The target is Terminase, with the sequence: MGDVPGNRYLSGSAAEVYYNGLKILGCTKISIKITVNREEIQTGPDVDTKIVGLKGEGTISVTRCYSAFEDVRKAIVAGKDPRGTIVTKLEDKDAAGGQLERYQIGNVALNEFPLEYEKGATVKSEIPFGFTPTDMINLDEIKQ

The starting minibinder has the sequence: DELDIEELLEADGEDEEQVEFMYQTFEYIVRRGNKKILMNLLSDMGASEELAKNFLEQVENAKSEEELRKIFKEFFRLWRKERRKRRRQ

Co-folded model of the target and the binder:
Amino acid sequence: MGDVPGNRYLSGSAAEVYYNGLKILGCTKISIKITVNREEIQTGPDVDTKIVGLKGEGTISVTRCYSAFEDVRKAIVAGKDPRGTIVTKLEDKDAAGGQLERYQIGNVALNEFPLEYEKGATVKSEIPFGFTPTDMINLDEIKQ
Amino acid sequence: DELDIEELLEADGEDEEQVEFMYQTFEYIVRRGNKKILMNLLSDMGASEELAKNFLEQVENAKSEEELRKIFKEFFRLWRKERRKRRRQ
Repeated sequence: MGDVPGNRYLSGSAAEVYYNGLKILGCTKISIKITVNREEIQTGPDVDTKIVGLKGEGTISVTRCYSAFEDVRKAIVAGKDPRGTIVTKLEDKDAAGGQLERYQIGNVALNEFPLEYEKGATVKSEIPFGFTPTDMINLDEIKQ
Repeated sequence: DELDIEELLEADGEDEEQVEFMYQTFEYIVRRGNKKILMNLLSDMGASEELAKNFLEQVENAKSEEELRKIFKEFFRLWRKERRKRRRQ
């Protein structure tokens, strides 16, 4: 980690996260991280690096449980591996300006399904997910 | 059941912002001509084959932003109707 620059953090505040076309009510935060995996290569007198992979991870912070998440959980327990699409606004804090742009994030794999019961209280949960960075599309880019 | 709350929220007429946000997403994808991305999104949404096919044909024939918006709004209404029927079964 100390010698592997290239992590990119994107986050969105409050309430414009859509999963498979459904707005996630009670969403308080979404964040994603893209990790760039590199290997060293010898290029004569110098040591350089080569990208060997990209890894996408994210978290949706919610105060409610939705049937879409329950359906995914049930499918996984039944031995399936369903994927989905998130659409949201994200701020690229590592980019100049810090502008909020719309992103479609494909091939989303939900990795945890927290189930908590607390009598008379609002439940808050974090749902980690993976995705493939090549399936992430900036929807506010004019020239693609 | 805890899932009944989600059905009530989906039936709430307060989702005009959802329709507009998703329209802008679709409009961007359509304008860019990326049919693979559009088809993947429709599949992830669980649109029936008939609904998705009709939507794609209408989008291909749309000649203005106003037409595209009407096509999308009708698609989204039908999609939510299909989804509600599946949840009740």

Every structure and outcome here comes from computation, and none reflects a measured affinity.

Q: The starting binder is our template, the design that an edit must beat to be kept. Its L3 lies in a loop and makes no lasting contact with the target. What does L3G do?

A: The edit is predicted to be neutral, and the template stays. Glycine makes no lasting contact either, so the leucine side chain probably contributes little to the interface.

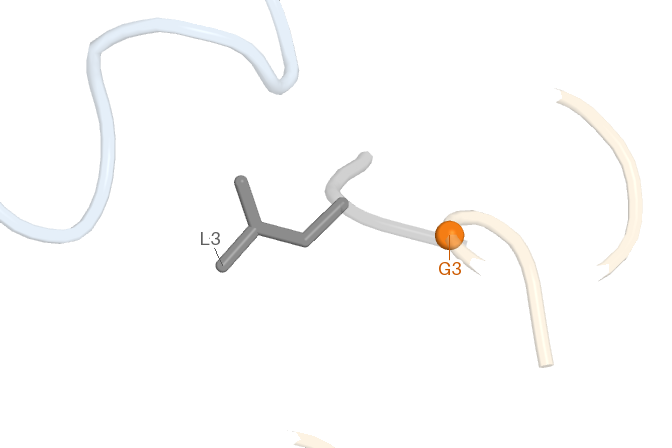
L3G, with the old binder laid onto the new pose, the old side chain gray and the new residue orange; target residues, blue in close-ups, are too distant to appear. The close-ups each come from a single predicted structure, whose polar contacts are dashed; the description keeps to bonds found in a majority of the models.

Q: The binder's M45, in helix 3, rests against the target's N20 and G21. What happens with M45A?

A: This design is expected to be a much weaker binder and is set aside. It cannot be placed reliably on the target, so there are no new contacts to inspect. Alanine probably cannot reach the loop surface that the long, flexible methionine covers.

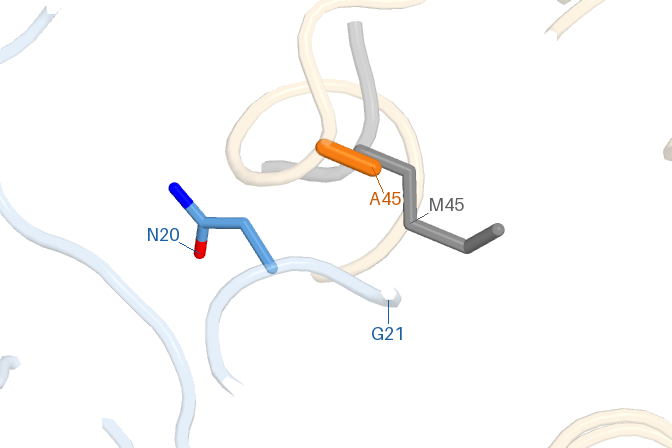
M45A beside the target's N20 and G21.

Q: Next door, the binder's D44 lies against the target's G84 and T85, hydrogen bonds to T85, and has a backbone hydrogen bond with the target's N20. How does D44V fare?

A: The predicted effect is strongly negative, and D44 stays. No convincing bound arrangement emerges. Valine's branched, nonpolar side chain cannot accept a hydrogen bond, so losing the polar link to T85 is a likely cause.

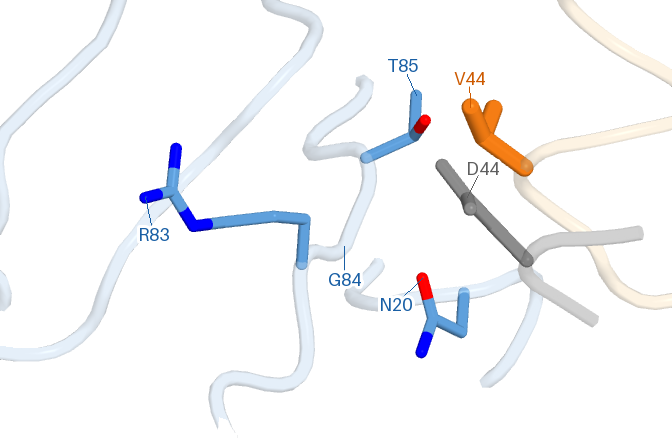
D44V with the target's N20, R83, G84 and T85.

Q: In helix 2, the binder's F21 nestles among the target's E16, Y18, V87, T88, K89 and R102. What should we expect from F21I?

A: The design is predicted to bind more weakly and is dropped. Its position on the target is uncertain. Isoleucine is still hydrophobic, which suggests that this site also depends on shape: a broad, flat ring can cover surfaces that a shorter, branched chain misses.

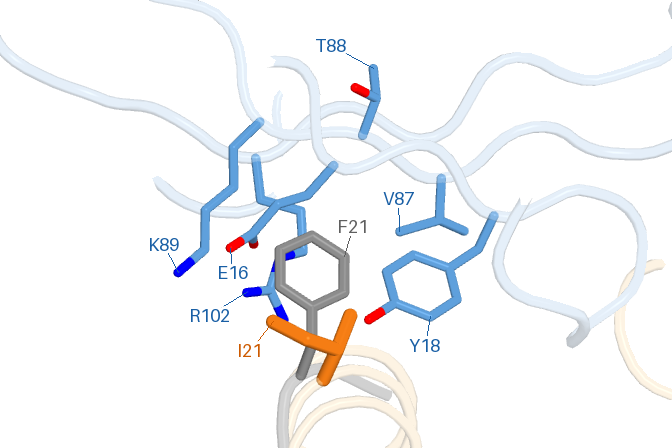
F21I among the target's E16, Y18, V87, T88, K89 and R102.

Q: The binder's N40, in helix 3, has no consistent partner on the target. What comes of N40R?

A: The modelled interface improves, and the N40R design becomes the template. R40 just grazes the target's D135. A longer, positive side chain near that carboxylate plausibly adds electrostatic attraction, though so light a contact leaves the explanation tentative.

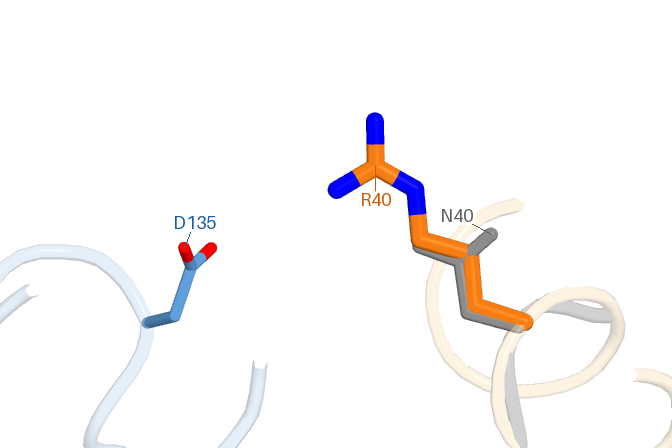
N40R and the target's D135.

Q: In this template, the binder's F21 keeps the same neighbours and also has a backbone hydrogen bond with the target's R102. What does F21R do?

A: It is predicted to be highly deleterious, so F21 remains. The binder finds no dependable placement. Although the target's E16 offers a negative charge, arginine would also sit near the target's positive K89 and R102 and nonpolar V87, surroundings that probably suit an uncharged ring much better.

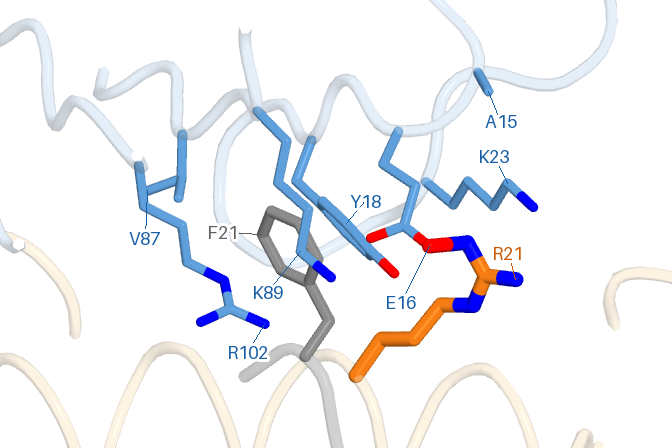
F21R with target residues including E16, Y18, V87, K89 and R102.

Q: The binder's E6, in helix 1, leans on the target's L22 in the template. What follows when E6Q removes its charge?

A: Predicted binding is about the same, and the edit is not kept. Q6 only brushes the target's K23. The negative charge at this position seems to matter little.

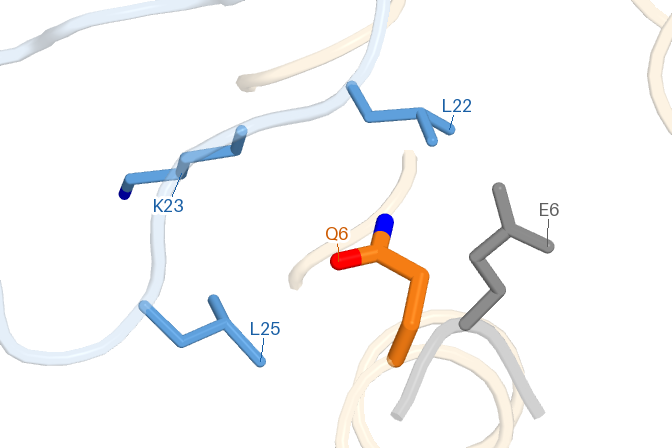
E6Q near the target's L22, K23 and L25.

Q: The binder's Q24, in helix 2, hydrogen bonds to the target's R102. How does Q24E compare?

A: The predicted effect is neutral, leaving the template as it is. E24 lies against R102 and forms a salt bridge with it. Meanwhile, the binder's Q18 gains a hydrogen bond to the backbone of the target's G21 and loses contact with the target's K23. These exchanges may roughly cancel.

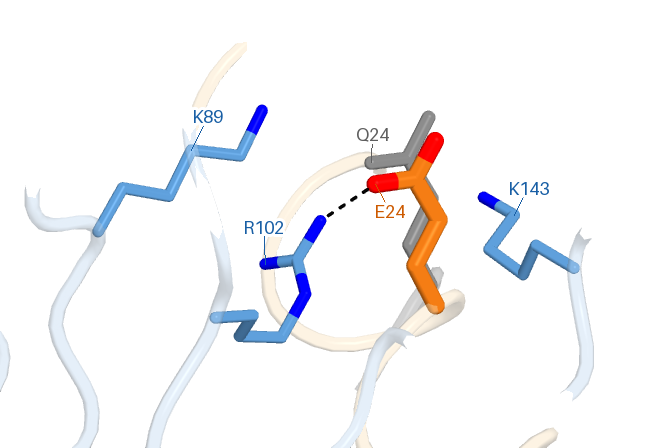
Q24E with the target's K89, R102 and K143.

Q: Farther along helix 2, the binder's Y28 sits against the target's L139. What is the effect of Y28S?

A: This design is predicted to bind more tightly and becomes the template, now carrying N40R+Y28S. S28 only skims the target's L139 and D140, but the binder's R32 now meets L139 and hydrogen bonds to the backbone of the target's E141. Removing the bulky ring may give R32 room to settle against this loop, so the benefit of an edit can lie with a neighbour.

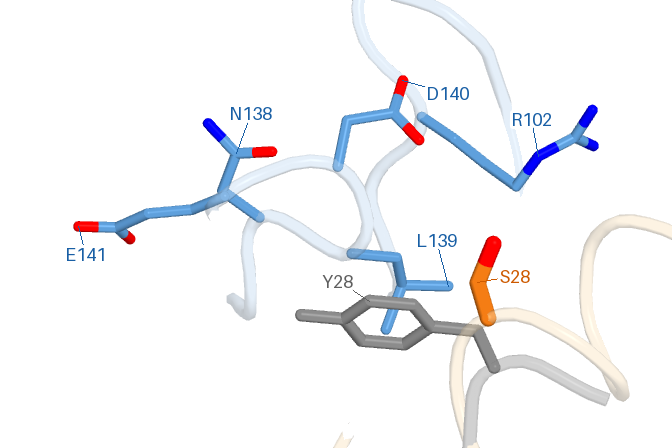
Y28S with the target's R102, N138, L139, D140 and E141.

Q: The binder's K53, in helix 4, makes no sustained contact with the target. What about K53R?

A: The modelled interface is essentially unchanged, and K53 stays. Arginine keeps the positive charge and likewise finds no partner, which probably explains the result.

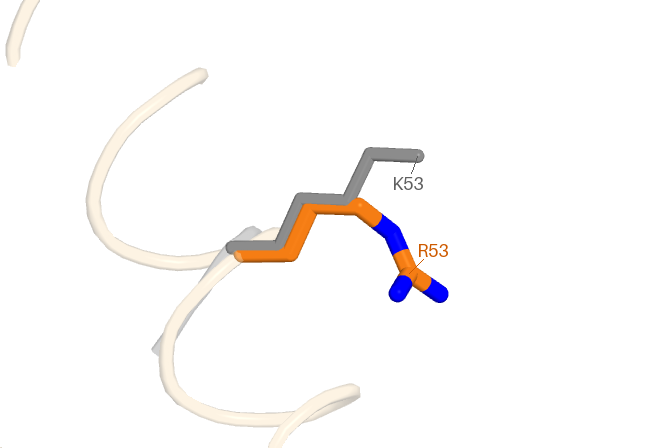
K53R, with no target residue near enough to draw.

Q: The binder's E66, in helix 5, also lacks a regular target contact. What does reversing its charge with E66R do?

A: The design is expected to bind about as well as the template, which is retained. R66 does not engage the target either, so its charge is presumably too remote to matter much.

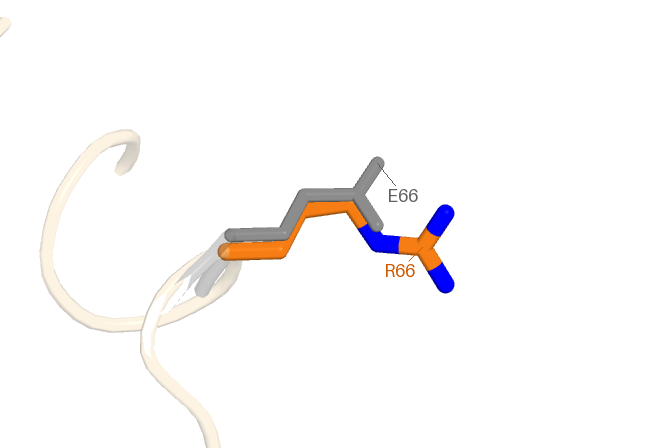
E66R, with no target residue in drawing range.

Q: The binder's R32, in helix 2, hydrogen bonds to the backbone of the target's N138 and E141. It also touches the target's L139 and K143, the latter a nearby like charge. How does R32A turn out?

A: The predicted effect is negative, and R32 is retained. A32 contacts the target's I142, but its methyl group cannot make arginine's hydrogen bonds. The target's R102 also loses its hydrogen bonds with the binder's F21 and T25, and T25 trades contact with R102 for the target's L139. These losses apparently outweigh any relief of charge repulsion.

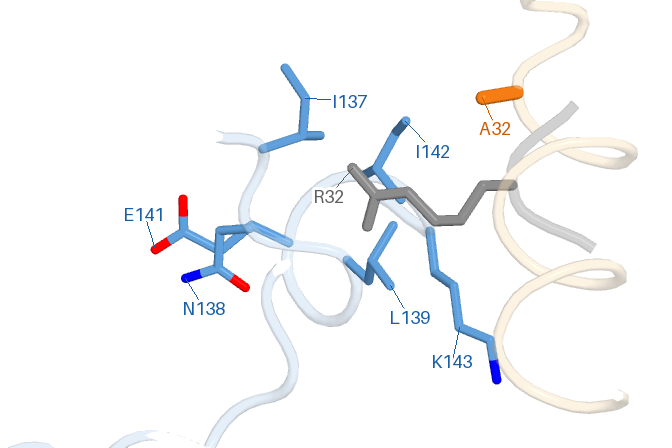
R32A with the target's I137, N138, L139, E141, I142 and K143.

Q: In the current template, the binder's Q24 makes only glancing contact with the target's R102. What does Q24L bring?

A: The modelled interface deteriorates, and the edit is discarded. L24 has a backbone hydrogen bond with R102, but the binder's F21 and T25 lose their hydrogen bonds to that residue. T25 leaves R102 for the target's L139, and the binder's E14 gains a salt bridge with the target's K23. A nonpolar side chain here may unsettle the polar network around R102 by more than the new contacts repay.

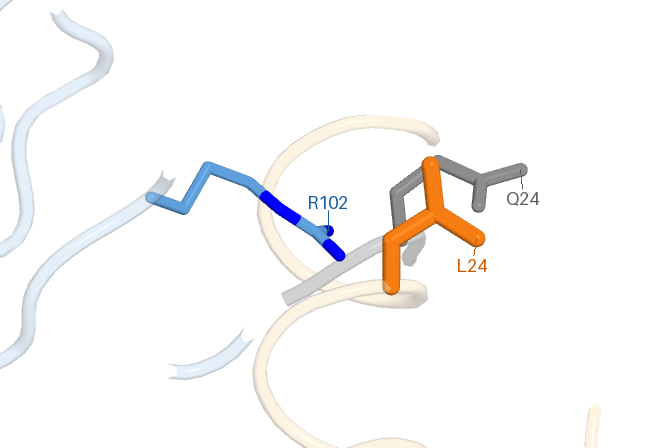
Q24L beside the target's R102.

Q: The binder's K70, in helix 5, has no persistent contact with the target. Where does K70R leave us?

A: The edit is predicted to be neutral, so the template holds. R70 also stays out of the interface, where it would presumably need to be for so conservative a swap to register.

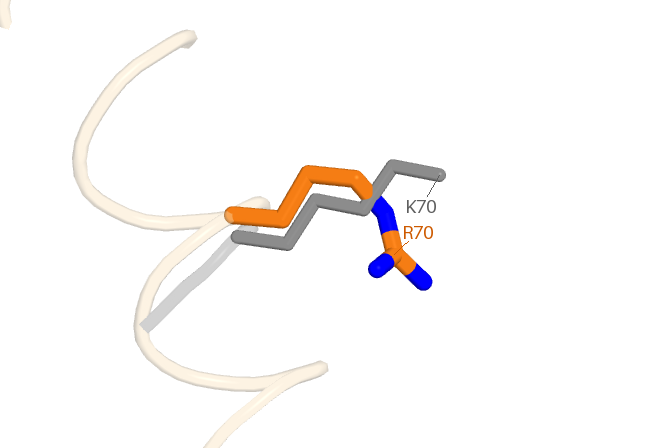
K70R, with no target residue close enough to show.

Q: With Y28S in place and the binder's Q24 just brushing the target's R102, what does Q24E do in this setting?

A: Once again predicted binding hardly moves, and Q24 stays. E24 forms a salt bridge with R102, but the attraction may only offset the cost of drawing charged groups away from water. Taken with Q24L, this suggests that polarity matters more here than charge.

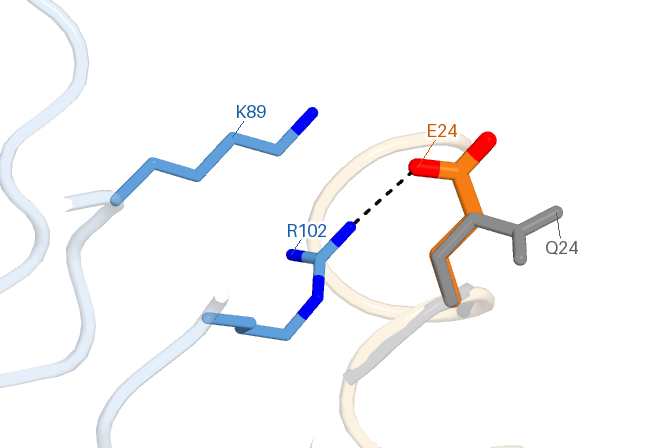
Q24E with the target's K89 and R102.

Q: The binder's R87, in helix 5, hydrogen bonds to the target's S67 and forms a salt bridge with the target's D71. What happens with R87M?

A: The predicted effect is negligible, and the template is unchanged. M87 loses both interactions and merely grazes D71. Polar contacts so near the end of the chain may be exposed and mobile, and so worth less than they appear.

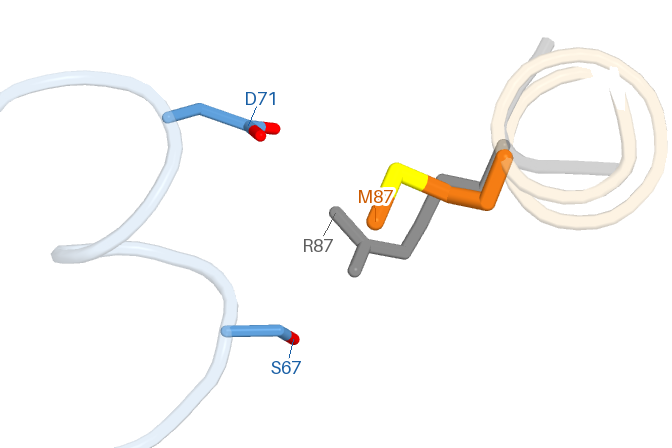
R87M with the target's S67 and D71.

Q: The binder's M45 still lies against the target's N20 and G21. How does M45I fare?

A: This design is predicted to bind far more weakly, and M45 stays. I45 touches N20 but no longer G21. The binder's F21 loses contact with the target's E16 and T88, along with its backbone hydrogen bond to the target's R102. The binder's T25 and R32 gain contacts with the target's L139 and I137, respectively. As with alanine, lost reach is a likely cause, and isoleucine's branching may also shift how the binder sits.

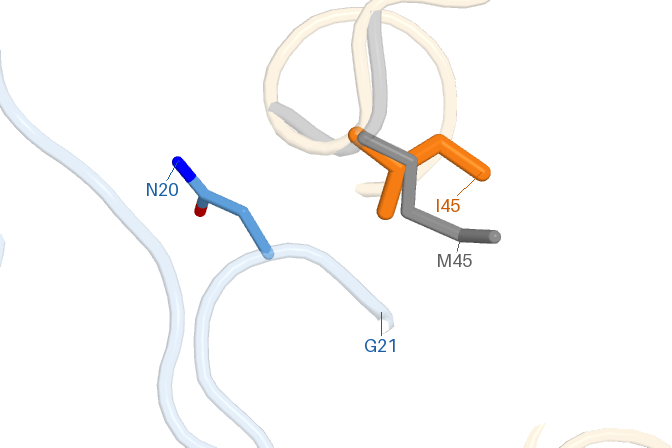
M45I beside the target's N20 and G21.

The best design overall is N40R+Y28S, expected to be a much stronger binder than the starting design. Its sequence is: DELDIEELLEADGEDEEQVEFMYQTFESIVRRGNKKILMRLLSDMGASEELAKNFLEQVENAKSEEELRKIFKEFFRLWRKERRKRRRQ

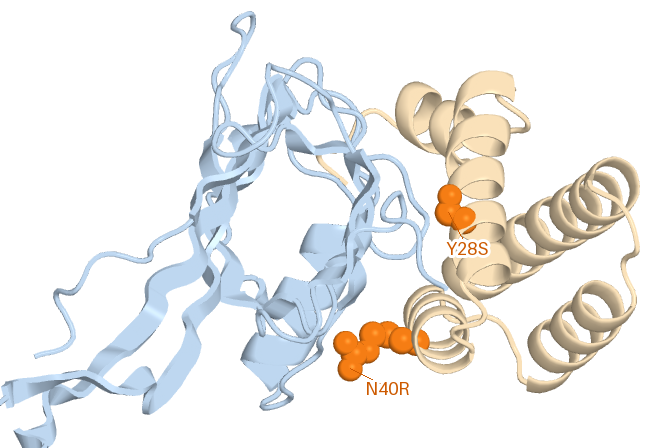
The whole final complex, with the target pale blue, the binder pale orange and the side chains changed by N40R+Y28S as orange spheres.

What, then, does this target want from a binder? The predictions favor an interface carried by helices 2 and 3, with the binder's F21, D44 and M45 at its heart. Position 21 suits an aromatic ring among the target's Y18, V87, K89 and R102. Position 44 suits aspartate, which can hydrogen bond to the target's T85. Position 45 suits a long, unbranched, nonpolar side chain that reaches the target's N20 and G21.

Around this core, the predictions favor arginine at binder position 40, which forms a salt bridge with the target's D135 in the confidently modelled final complex. They also favor a small serine at position 28 together with arginine at 32, which hydrogen bonds to the backbone of the target's N138 and E141. Binder position 24, beside the target's R102, accepts a polar side chain, whether glutamine or glutamate.

The binder substitutions to avoid, by these predictions, are isoleucine or arginine at 21, valine at 44, alanine or isoleucine at 45, alanine at 32 and leucine at 24. Several of these keep or add hydrophobicity, which appears to be no substitute for shape and well-placed hydrogen bonds. The edits tried at binder positions 3, 6, 53, 66, 70 and 87 make little predicted difference, even where a salt bridge is lost.